Fitting a minibinder to an aromatic site with a basic rim

A surface that mixes aromatic rings with positive charges poses two problems at once. A binder must cover the rings with well-fitted nonpolar groups while leaving nearby lysines and arginines with polar partners or access to water. The target here, a pyridoxamine 5'-phosphate oxidase N-terminal domain-containing protein, presents such a site, built largely from loops.

The target sequence is: MTLPDGLLALLRAPSTCYLATVMSDGSPQLTQVWVDTDGEHVVINSVSTHLKVRNVRRDPRVALTVSDPAHPSGFMQVRGRVIDITEAGGAEHIDELSHKYTGRPYPWYGGRDQVRVILTIEAEKISGTGI

The starting design, an 89-residue minibinder, is: QPETREDARLRMRGLIEYYFGPPKFFPPDYDDIPGYLSPKGSDKGVEKARKDPEFRANFIETAREFLADPKNGTPERLARLRKLLAAVE

Here is the predicted structure of the unmutated complex.
């Protein structure tokens, strides 16, 4: 699905993002994430062993919101699915996200032995106020 | 592998920014943020500093650098960091 310019702008900025994943019992799990884009997909980074990653390996369906905290009424919503999970480039990618959000290298809050993974999300439905 | 001194400094700066900086966009994965600098966990932070001289020195140095620029946090959060620093010194 082609990403609208408004969503691309939010994904490229240090926007607030909440990601919902599906638990084994079908209930939602909601977490805060840093987000970006490759121009065609929504892209996030997480730790290979964390619950949200285990959830999407079992059930790839996700939903997310993206908003500019300075203009919260202009938020957007995405429903889609994770189409790729890779360790390749994960450490470099979390560092890129850290520079975008904080202006600094990623400080590895949980230790450098964590395995960071890149989740690539294909959007299936996009909505939001101000589109 | 043992954490380098530079890695430890980077991590301490990140933790101080997380707990005492101005409201920012959320970290990429909340579950791995240690709680010993949080409002509820600061007694554990003081205890850790008492038992670990390298942690204590790193915290004191990094906290002082952070406090040197009042734009690094809100007045309320910087006051909380000053209180924690005083308890550790």
């Amino acid at each position: 699905m082609t990403l609208p310019d408004g969503l691309l702008a939010l994904l490229r900025a240090p926007s607030t993002c909440y990601l919902a994943t599906v638990m084994s019992d079908g209930s939602p799990q909601l977490t805060q994430v840093w987000v970006d884009t490759d121009g065609e997909h929504v892209v996030i980074n997480s730790v290979s062993t964390h619950l949200k990653v285990r959830n999407v390996r079992r059930d790839p369906r996700v939903a997310l919101t993206v908003s500019d905290p300075a203009h919260p009424s202009g938020f957007m919503q995405v429903r889609g699915r994770v189409i790729d999970i890779t360790e390749a480039g994960g450490a470099e990618h979390i560092d890129e996200l850290s520079h975008k959000y904080t202006g600094r290298p990623y400080p590895w809050y949980g230790g450098r032995d964590q395995v960071r993974v890149i989740l690539t999300i294909e959007a299936e439905k996009i909505s939001g106020t101000g589109i | 592998q043992p954490e380098t001194r530079e890695d430890a400094r980077l991590r301490m700066r990140g933790l101080i920014e997380y707990y005492f900086g101005p409201p920012k966009f959320f970290p990429p994965d909340y579950d791995d943020i240690p709680g010993y600098l949080s409002p509820k966990g600061s007694d554990k932070g003081v205890e850790k500093a008492r038992k670990d001289p390298e942690f204590r020195a790193n915290f004191i140095e990094t906290a002082r650098e952070f406090l040197a620029d009042p734009k690094n946090g809100t007045p309320e959060r910087l006051a909380r960091l000053r209180k924690l620093l005083a308890a550790v010194e």

All structures and effects on binding come from computational prediction, and none has been measured.

At the start, the binder's first helix lies against target residues R104, P107, Y109 and R112. The loop after it reaches across target W34 toward K52. Each variant is made from the working design, the best so far, and compared with it. Mutations are always in the binder.

The first variant is E17G/F25Y. In the helix, E17 forms a salt bridge with target R104, while the loop residue F25 rests against target P14, P69 and Y101. Predicted affinity after these mutations is greatly reduced. No reliable bound arrangement emerges, so new contacts cannot be assigned. Glycine removes a charge and tends to loosen helices, and tyrosine adds a hydroxyl that may be hard to accommodate. Either could be responsible.

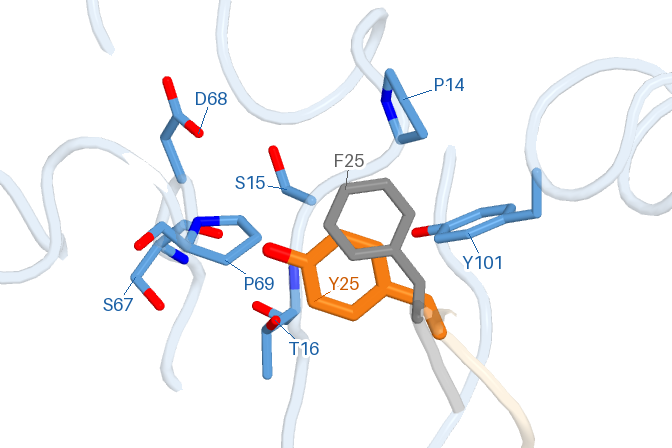
F25Y is laid onto the earlier design's pose, with the old side chain in gray, the new one in orange, and target residues including P14, P69 and Y101 in blue. Here and below, any dashes link polar atoms that lie close in one sampled model; the text goes by what most predictions agree on, which may be fewer bonds.

F26D/Y30P replaces two aromatic loop residues. F26 only grazes target Q32 and W34, and Y30 has no steady partner on the target. The prediction flags a large affinity gain, and this variant becomes the working design. D26 lies against target Y101 and makes a backbone hydrogen bond to W34, while P30 meets target Q32. Binder F25 and P27 gain backbone hydrogen bonds to target T16 and W34, respectively, although F25 leaves P14 and Y101. Shedding two underused rings and adding a rigid proline may seat the backbone better, but the two contributions cannot be separated.

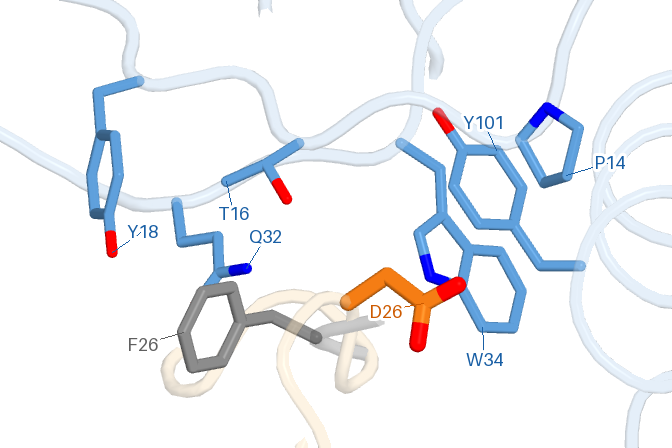
F26D is shown with target T16, Q32, W34 and Y101.

D26F/I33L restores phenylalanine where D26 meets target W34 and Y101, and alters a loop isoleucine resting on target Y109. For this pair, computed binding is much lower. L33 still touches Y109, and F26 keeps the backbone bond to W34, but the backbone bonds of binder F25 and P27 disappear. This partial reversal suggests that residue 26 influences how its neighbors sit.

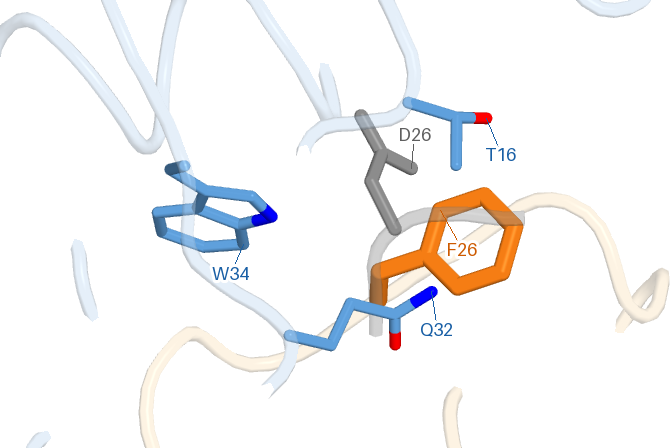
D26F is shown near target T16, Q32 and W34, with the old binder laid onto the new pose.

In R11F/K24R, the helix arginine being replaced lies against target W108 and Y109, whereas K24 in the loop scarcely reaches target T102. Following these mutations, the target is expected to be bound far more weakly than by the working design. The complex cannot be modelled with confidence. A flexible arginine can lie along aromatic faces in ways a rigid ring may not, though K24R could also contribute.

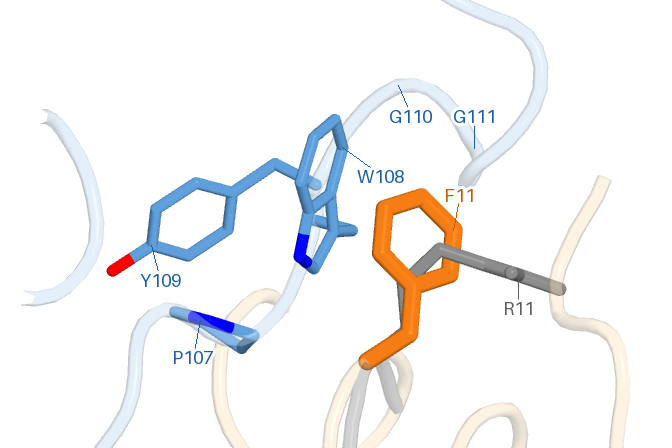
R11F is overlaid on the earlier design's pose beside target W108 and Y109.

E17R/P34K changes the glutamate paired with target R104 and a loop proline that contacts target Y109. The expectation is that it weakens binding greatly. The binder has no dependable placement. Facing R104 with another positive charge is a plausible cause, as is losing the compact proline ring beside Y109.

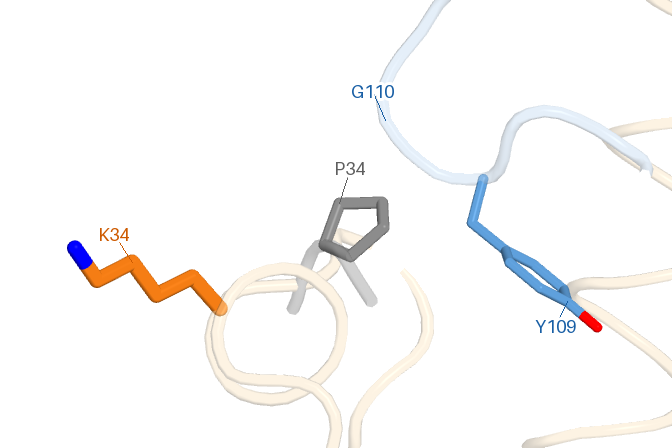
P34K is laid onto the earlier design's pose near target Y109 and G110.

D26E/P28I lengthens the acid beside target W34 and Y101 and replaces a loop proline touching target W34 and Y109. Modelled affinity after the change is reduced. E26 only brushes target T102, I28 contacts W34 alone, and binder F25 loses its backbone bond to target T16. Since the charge at position 26 is preserved, side-chain length may matter there, although this pair does not reveal the effect of I28 alone.

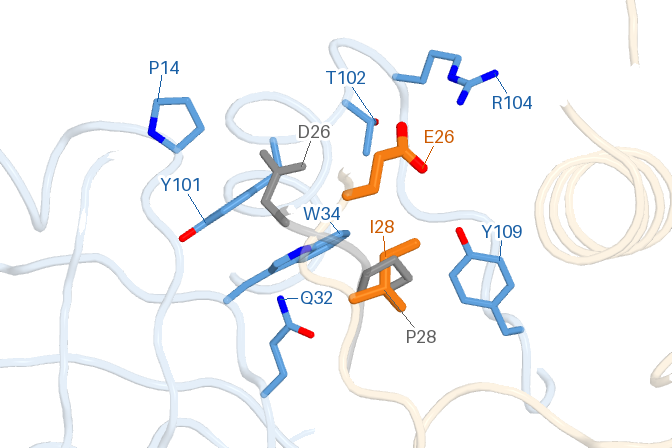
D26E and P28I appear with target W34, Y101, T102 and Y109.

P28L/I33H alters two loop residues that both touch target Y109, with P28 also meeting target W34. The calculation signals a large loss of affinity. It yields no trustworthy complex to inspect. Histidine may be too polar to replace isoleucine against the tyrosine ring, or leucine may fit the loop poorly.

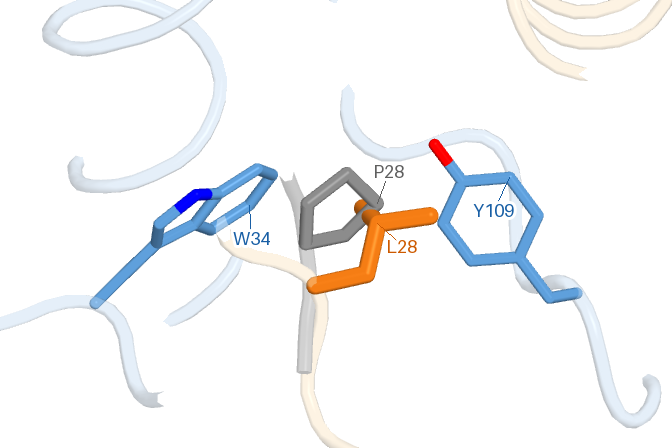
P28L is shown with target W34 and Y109.

L15D/P27V replaces a helix leucine lying on target Y109 and a loop proline that contacts target Q32 and hydrogen bonds through the backbone to W34. For this variant, predicted binding is far lower. Its position on the target is uncertain. Burying aspartate against an aromatic ring probably costs hydration, while valine lacks the ring that restrains proline's backbone.

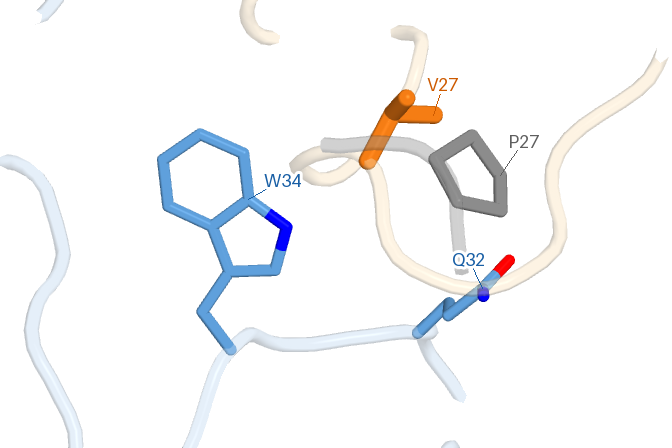
P27V is shown beside target Q32 and W34.

E17Q/P34K puts a neutral amide in place of the acid paired with target R104, and again replaces the proline on target Y109. With these mutations, the target is predicted to be held much less well than by the working design. No convincing arrangement is found. Charge repulsion at position 17 is thus unlikely to be the whole explanation for E17R/P34K. Both variants give up the acid and the proline, and either loss could matter.

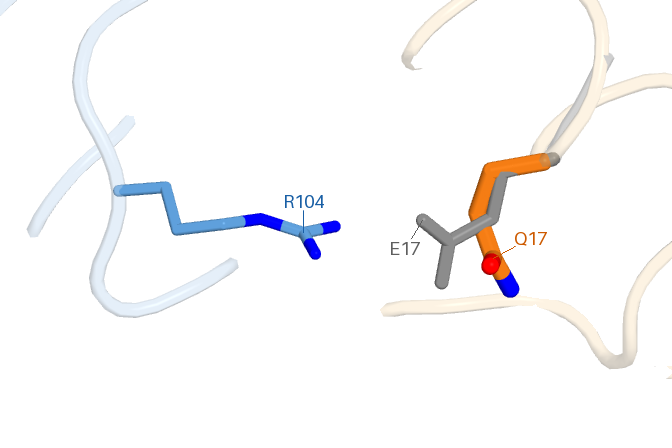
E17Q is overlaid on the earlier design's pose next to target R104.

L15F/E17R changes two helix residues, the leucine on target Y109 and the glutamate bridging to target R104. The computed estimate is that it weakens binding sharply. F15 retains the contact with Y109, but R17 now lies against the like-charged R104, and binder F25 and P27 lose their backbone bonds. Exchanging attraction for repulsion probably hurts, though the larger ring at position 15 may also shift the binder.

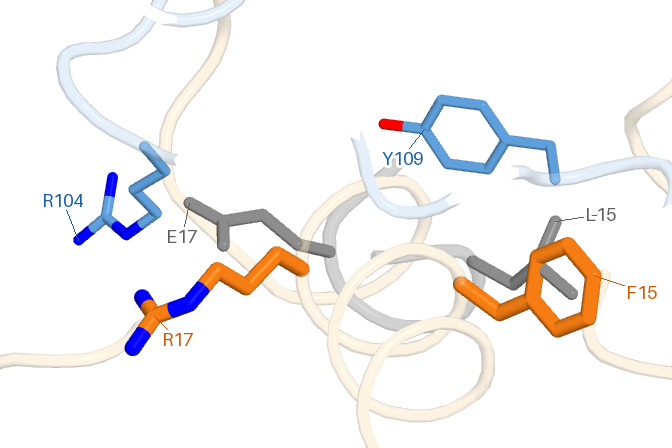
E17R and L15F appear with target R104 and Y109.

R11I/D26L puts hydrocarbon side chains where R11 meets target W108 and Y109 and where D26 meets target W34 and Y101. Predicted affinity afterward is much reduced. I11 reaches only W108. L26 keeps the backbone bond to W34 and touches target P14, T16, P69 and Y101, while binder F25 loses its bond to T16. The added packing apparently fails to make up for what the helix or loop gives away.

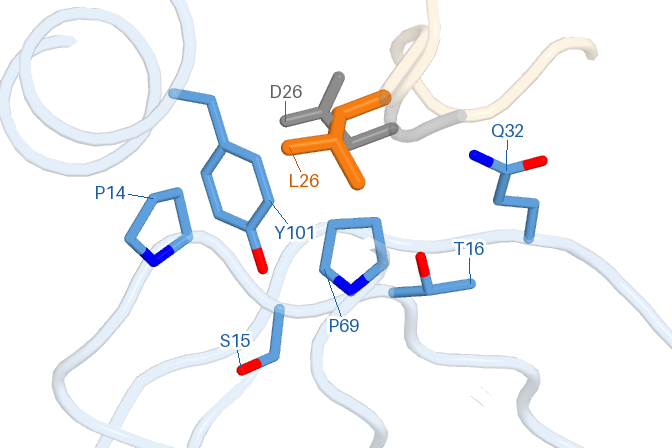
D26L is shown among target P14, T16, P69 and Y101.

D26K/Y36K reverses the charge beside target W34 and Y101 and replaces a loop tyrosine with no lasting target contact. The prediction flags an affinity loss. K36 also stays free of the target. K26 hydrogen bonds to the backbone of target P14 and lies along S15, P69 and Y101, but the backbone bonds from binder positions 25 and 26 are gone. A long side chain may find new partners at the expense of the loop's fit.

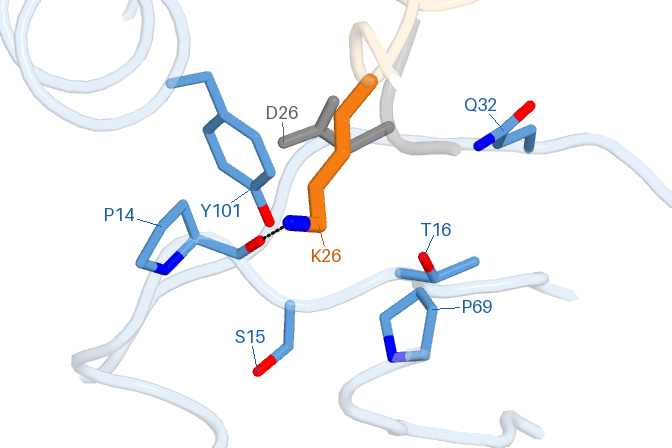
D26K is shown with target P14, S15, P69 and Y101.

I33Q/P34S makes two adjacent loop residues polar, both of which rest on target Y109. For this pair, expected binding is much lower. The binder cannot be placed reliably. Glutamine and serine probably provide a poorer cover for the aromatic ring than the hydrocarbon surfaces of isoleucine and proline.

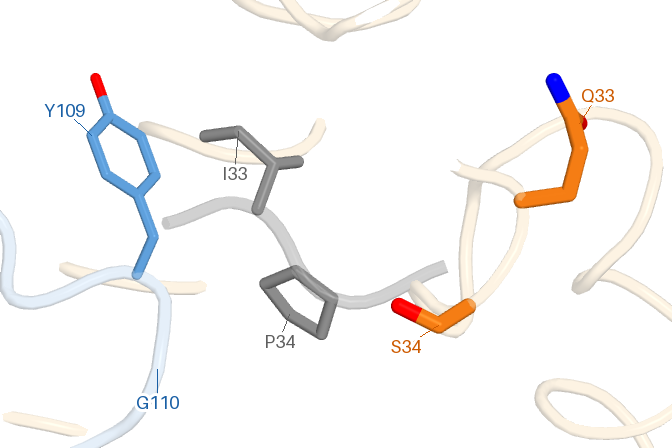
P34S and I33Q are laid onto the earlier design's pose beside target Y109 and G110.

L10Q/R11F changes neighbors in the helix, where L10 touches target P107 and R11 touches target W108 and Y109. Following the change, the target is predicted to be bound far less tightly than by the working design. No well-defined complex results. Both variants containing R11F behave this way, which casts suspicion on it, but a polar glutamine against P107 could carry its own penalty.

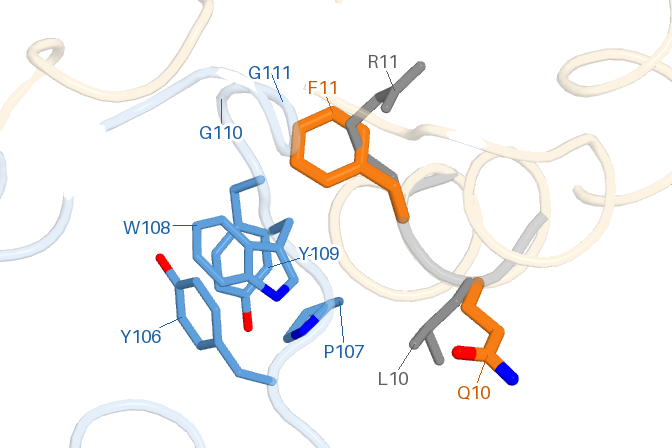
R11F and L10Q are overlaid on the earlier design's pose near target P107, W108 and Y109.

L10I/P28I introduces isoleucine at the helix contact with target P107 and at the loop contact with target W34 and Y109. The prediction is that it strengthens binding, and it becomes the working design, retaining D26 and P30. I10 still meets P107. I28 covers both aromatic residues and adds a backbone hydrogen bond to target Q32, plausibly because isoleucine has the amide hydrogen that proline lacks.

Nearby, binder D26 trades its backbone bond to target W34 for a side-chain hydrogen bond and packing. Binder D7 loses its salt bridge to target R112, and F25 loses its backbone bond to target T16, so neither seems indispensable. P28I lost ground when paired with D26E, which suggests that its value depends on its neighbors or that L10I supplies some of the gain.

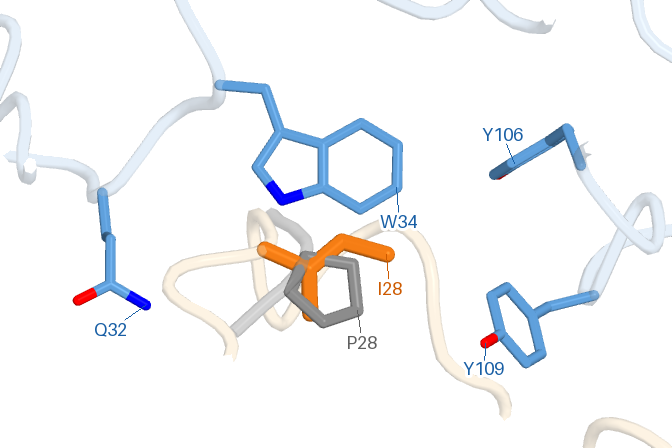
P28I is shown with target Q32, W34, Y106 and Y109.

D26Y/P27Y places two rings in the loop. In the working design, D26 bonds to target W34, and P27 contacts target T16, Q32 and Y101, with a backbone bond to Q32. Computed affinity after these mutations is greatly reduced. Y27 remains against the target, but Y26 finds no steady partner, and binder I28 loses both its bond to Q32 and its contact with W34. The rings are probably too bulky for this closely fitted stretch.

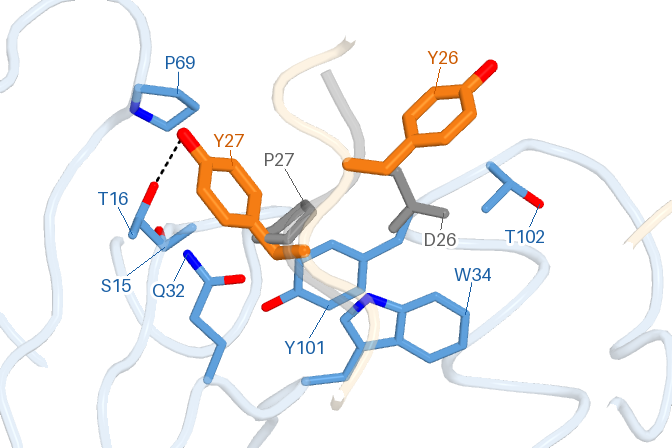
P27Y and D26Y appear with target T16, Q32, W34 and Y101.

L15M/D31E makes conservative changes to the helix leucine on target Y109 and to a loop aspartate that forms a salt bridge with target K52. The calculation points to an affinity loss. M15 keeps its contact, whereas E31 loses the bridge and only skims target Q29 and H50. The extra methylene may carry the charge out of position, though methionine's flexibility could also cost something.

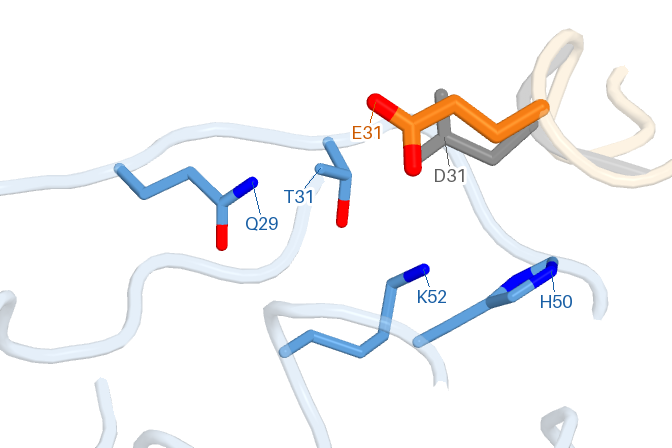
D31E is shown near target Q29, T31, H50 and K52.

E17D/I33L shortens the acid paired with target R104 and moves the branch of the side chain on target Y109. For this variant, modelled binding is lower. Both contacts survive, while binder D32 loses a hydrogen bond to target Y106. The contacts at the mutated positions do not explain the decline, and a small shift of the loop is one possibility.

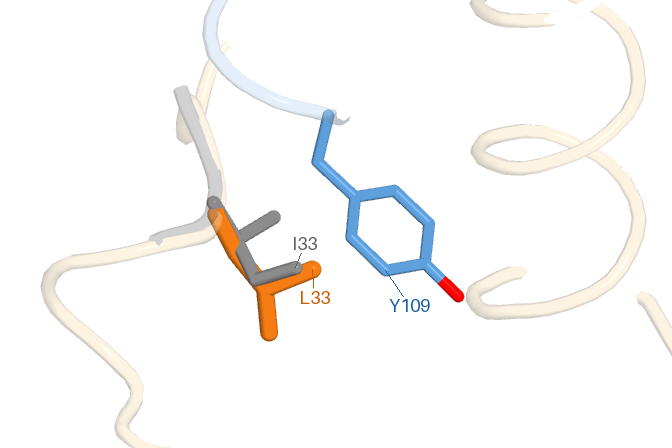
I33L is shown beside target Y109.

R11S/D32Y replaces the helix arginine on target W108 and Y109, along with a loop aspartate that hydrogen bonds to target Y106 and pairs with R116. Following these mutations, the target is expected to be bound much more poorly than by the working design. No credible bound structure is obtained. Serine is probably too short to cover the rings, and tyrosine cannot replace the negative charge.

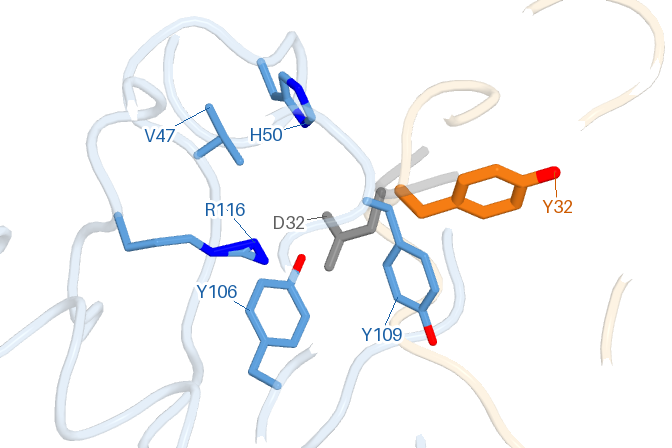
D32Y is shown with target V47, H50, Y106, Y109 and R116.

The best design overall carries L10I/F26D/P28I/Y30P. It is predicted to bind far better than the starting design, and its interface is modelled with confidence.

Its sequence is: QPETREDARIRMRGLIEYYFGPPKFDPIDPDDIPGYLSPKGSDKGVEKARKDPEFRANFIETAREFLADPKNGTPERLARLRKLLAAVE

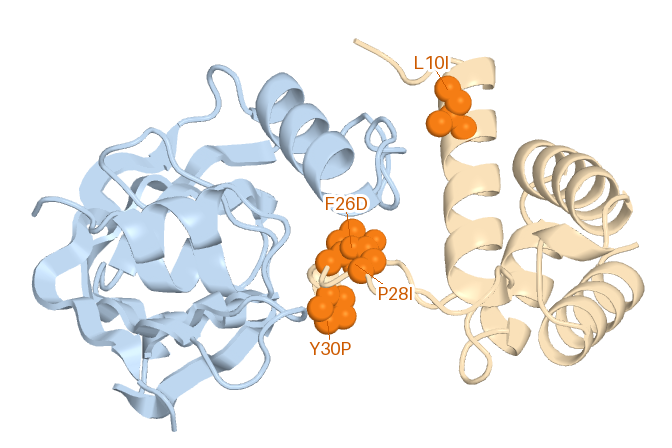
The whole final complex is shown with the target in pale blue, the binder in pale orange, and the side chains that differ from the start as orange spheres.

The predictions favor a binder whose loop lies closely along target Q32 and W34. That means a short aspartate at binder position 26, prolines at 27 and 30, and an isoleucine at 28 that offers both packing and a backbone hydrogen bond. They also favor surrounding target Y109 with the binder's nonpolar L15, I28, I33 and P34, with the long R11 side chain spanning target W108 and Y109 and an aliphatic residue at position 10 against target P107. At the basic rim, they favor acids of suitable reach: binder E17 for target R104, D29 and D31 for target K52, and D32 for target R116.

Because the mutations come in pairs, each single-position preference remains an inference. Taken together, the predictions argue against longer or bulkier side chains at binder positions 26 and 27, polar replacements in the nonpolar cover over target Y109, loss of the arginine at position 11, and removal or reversal of the binder's charges that face the basic rim.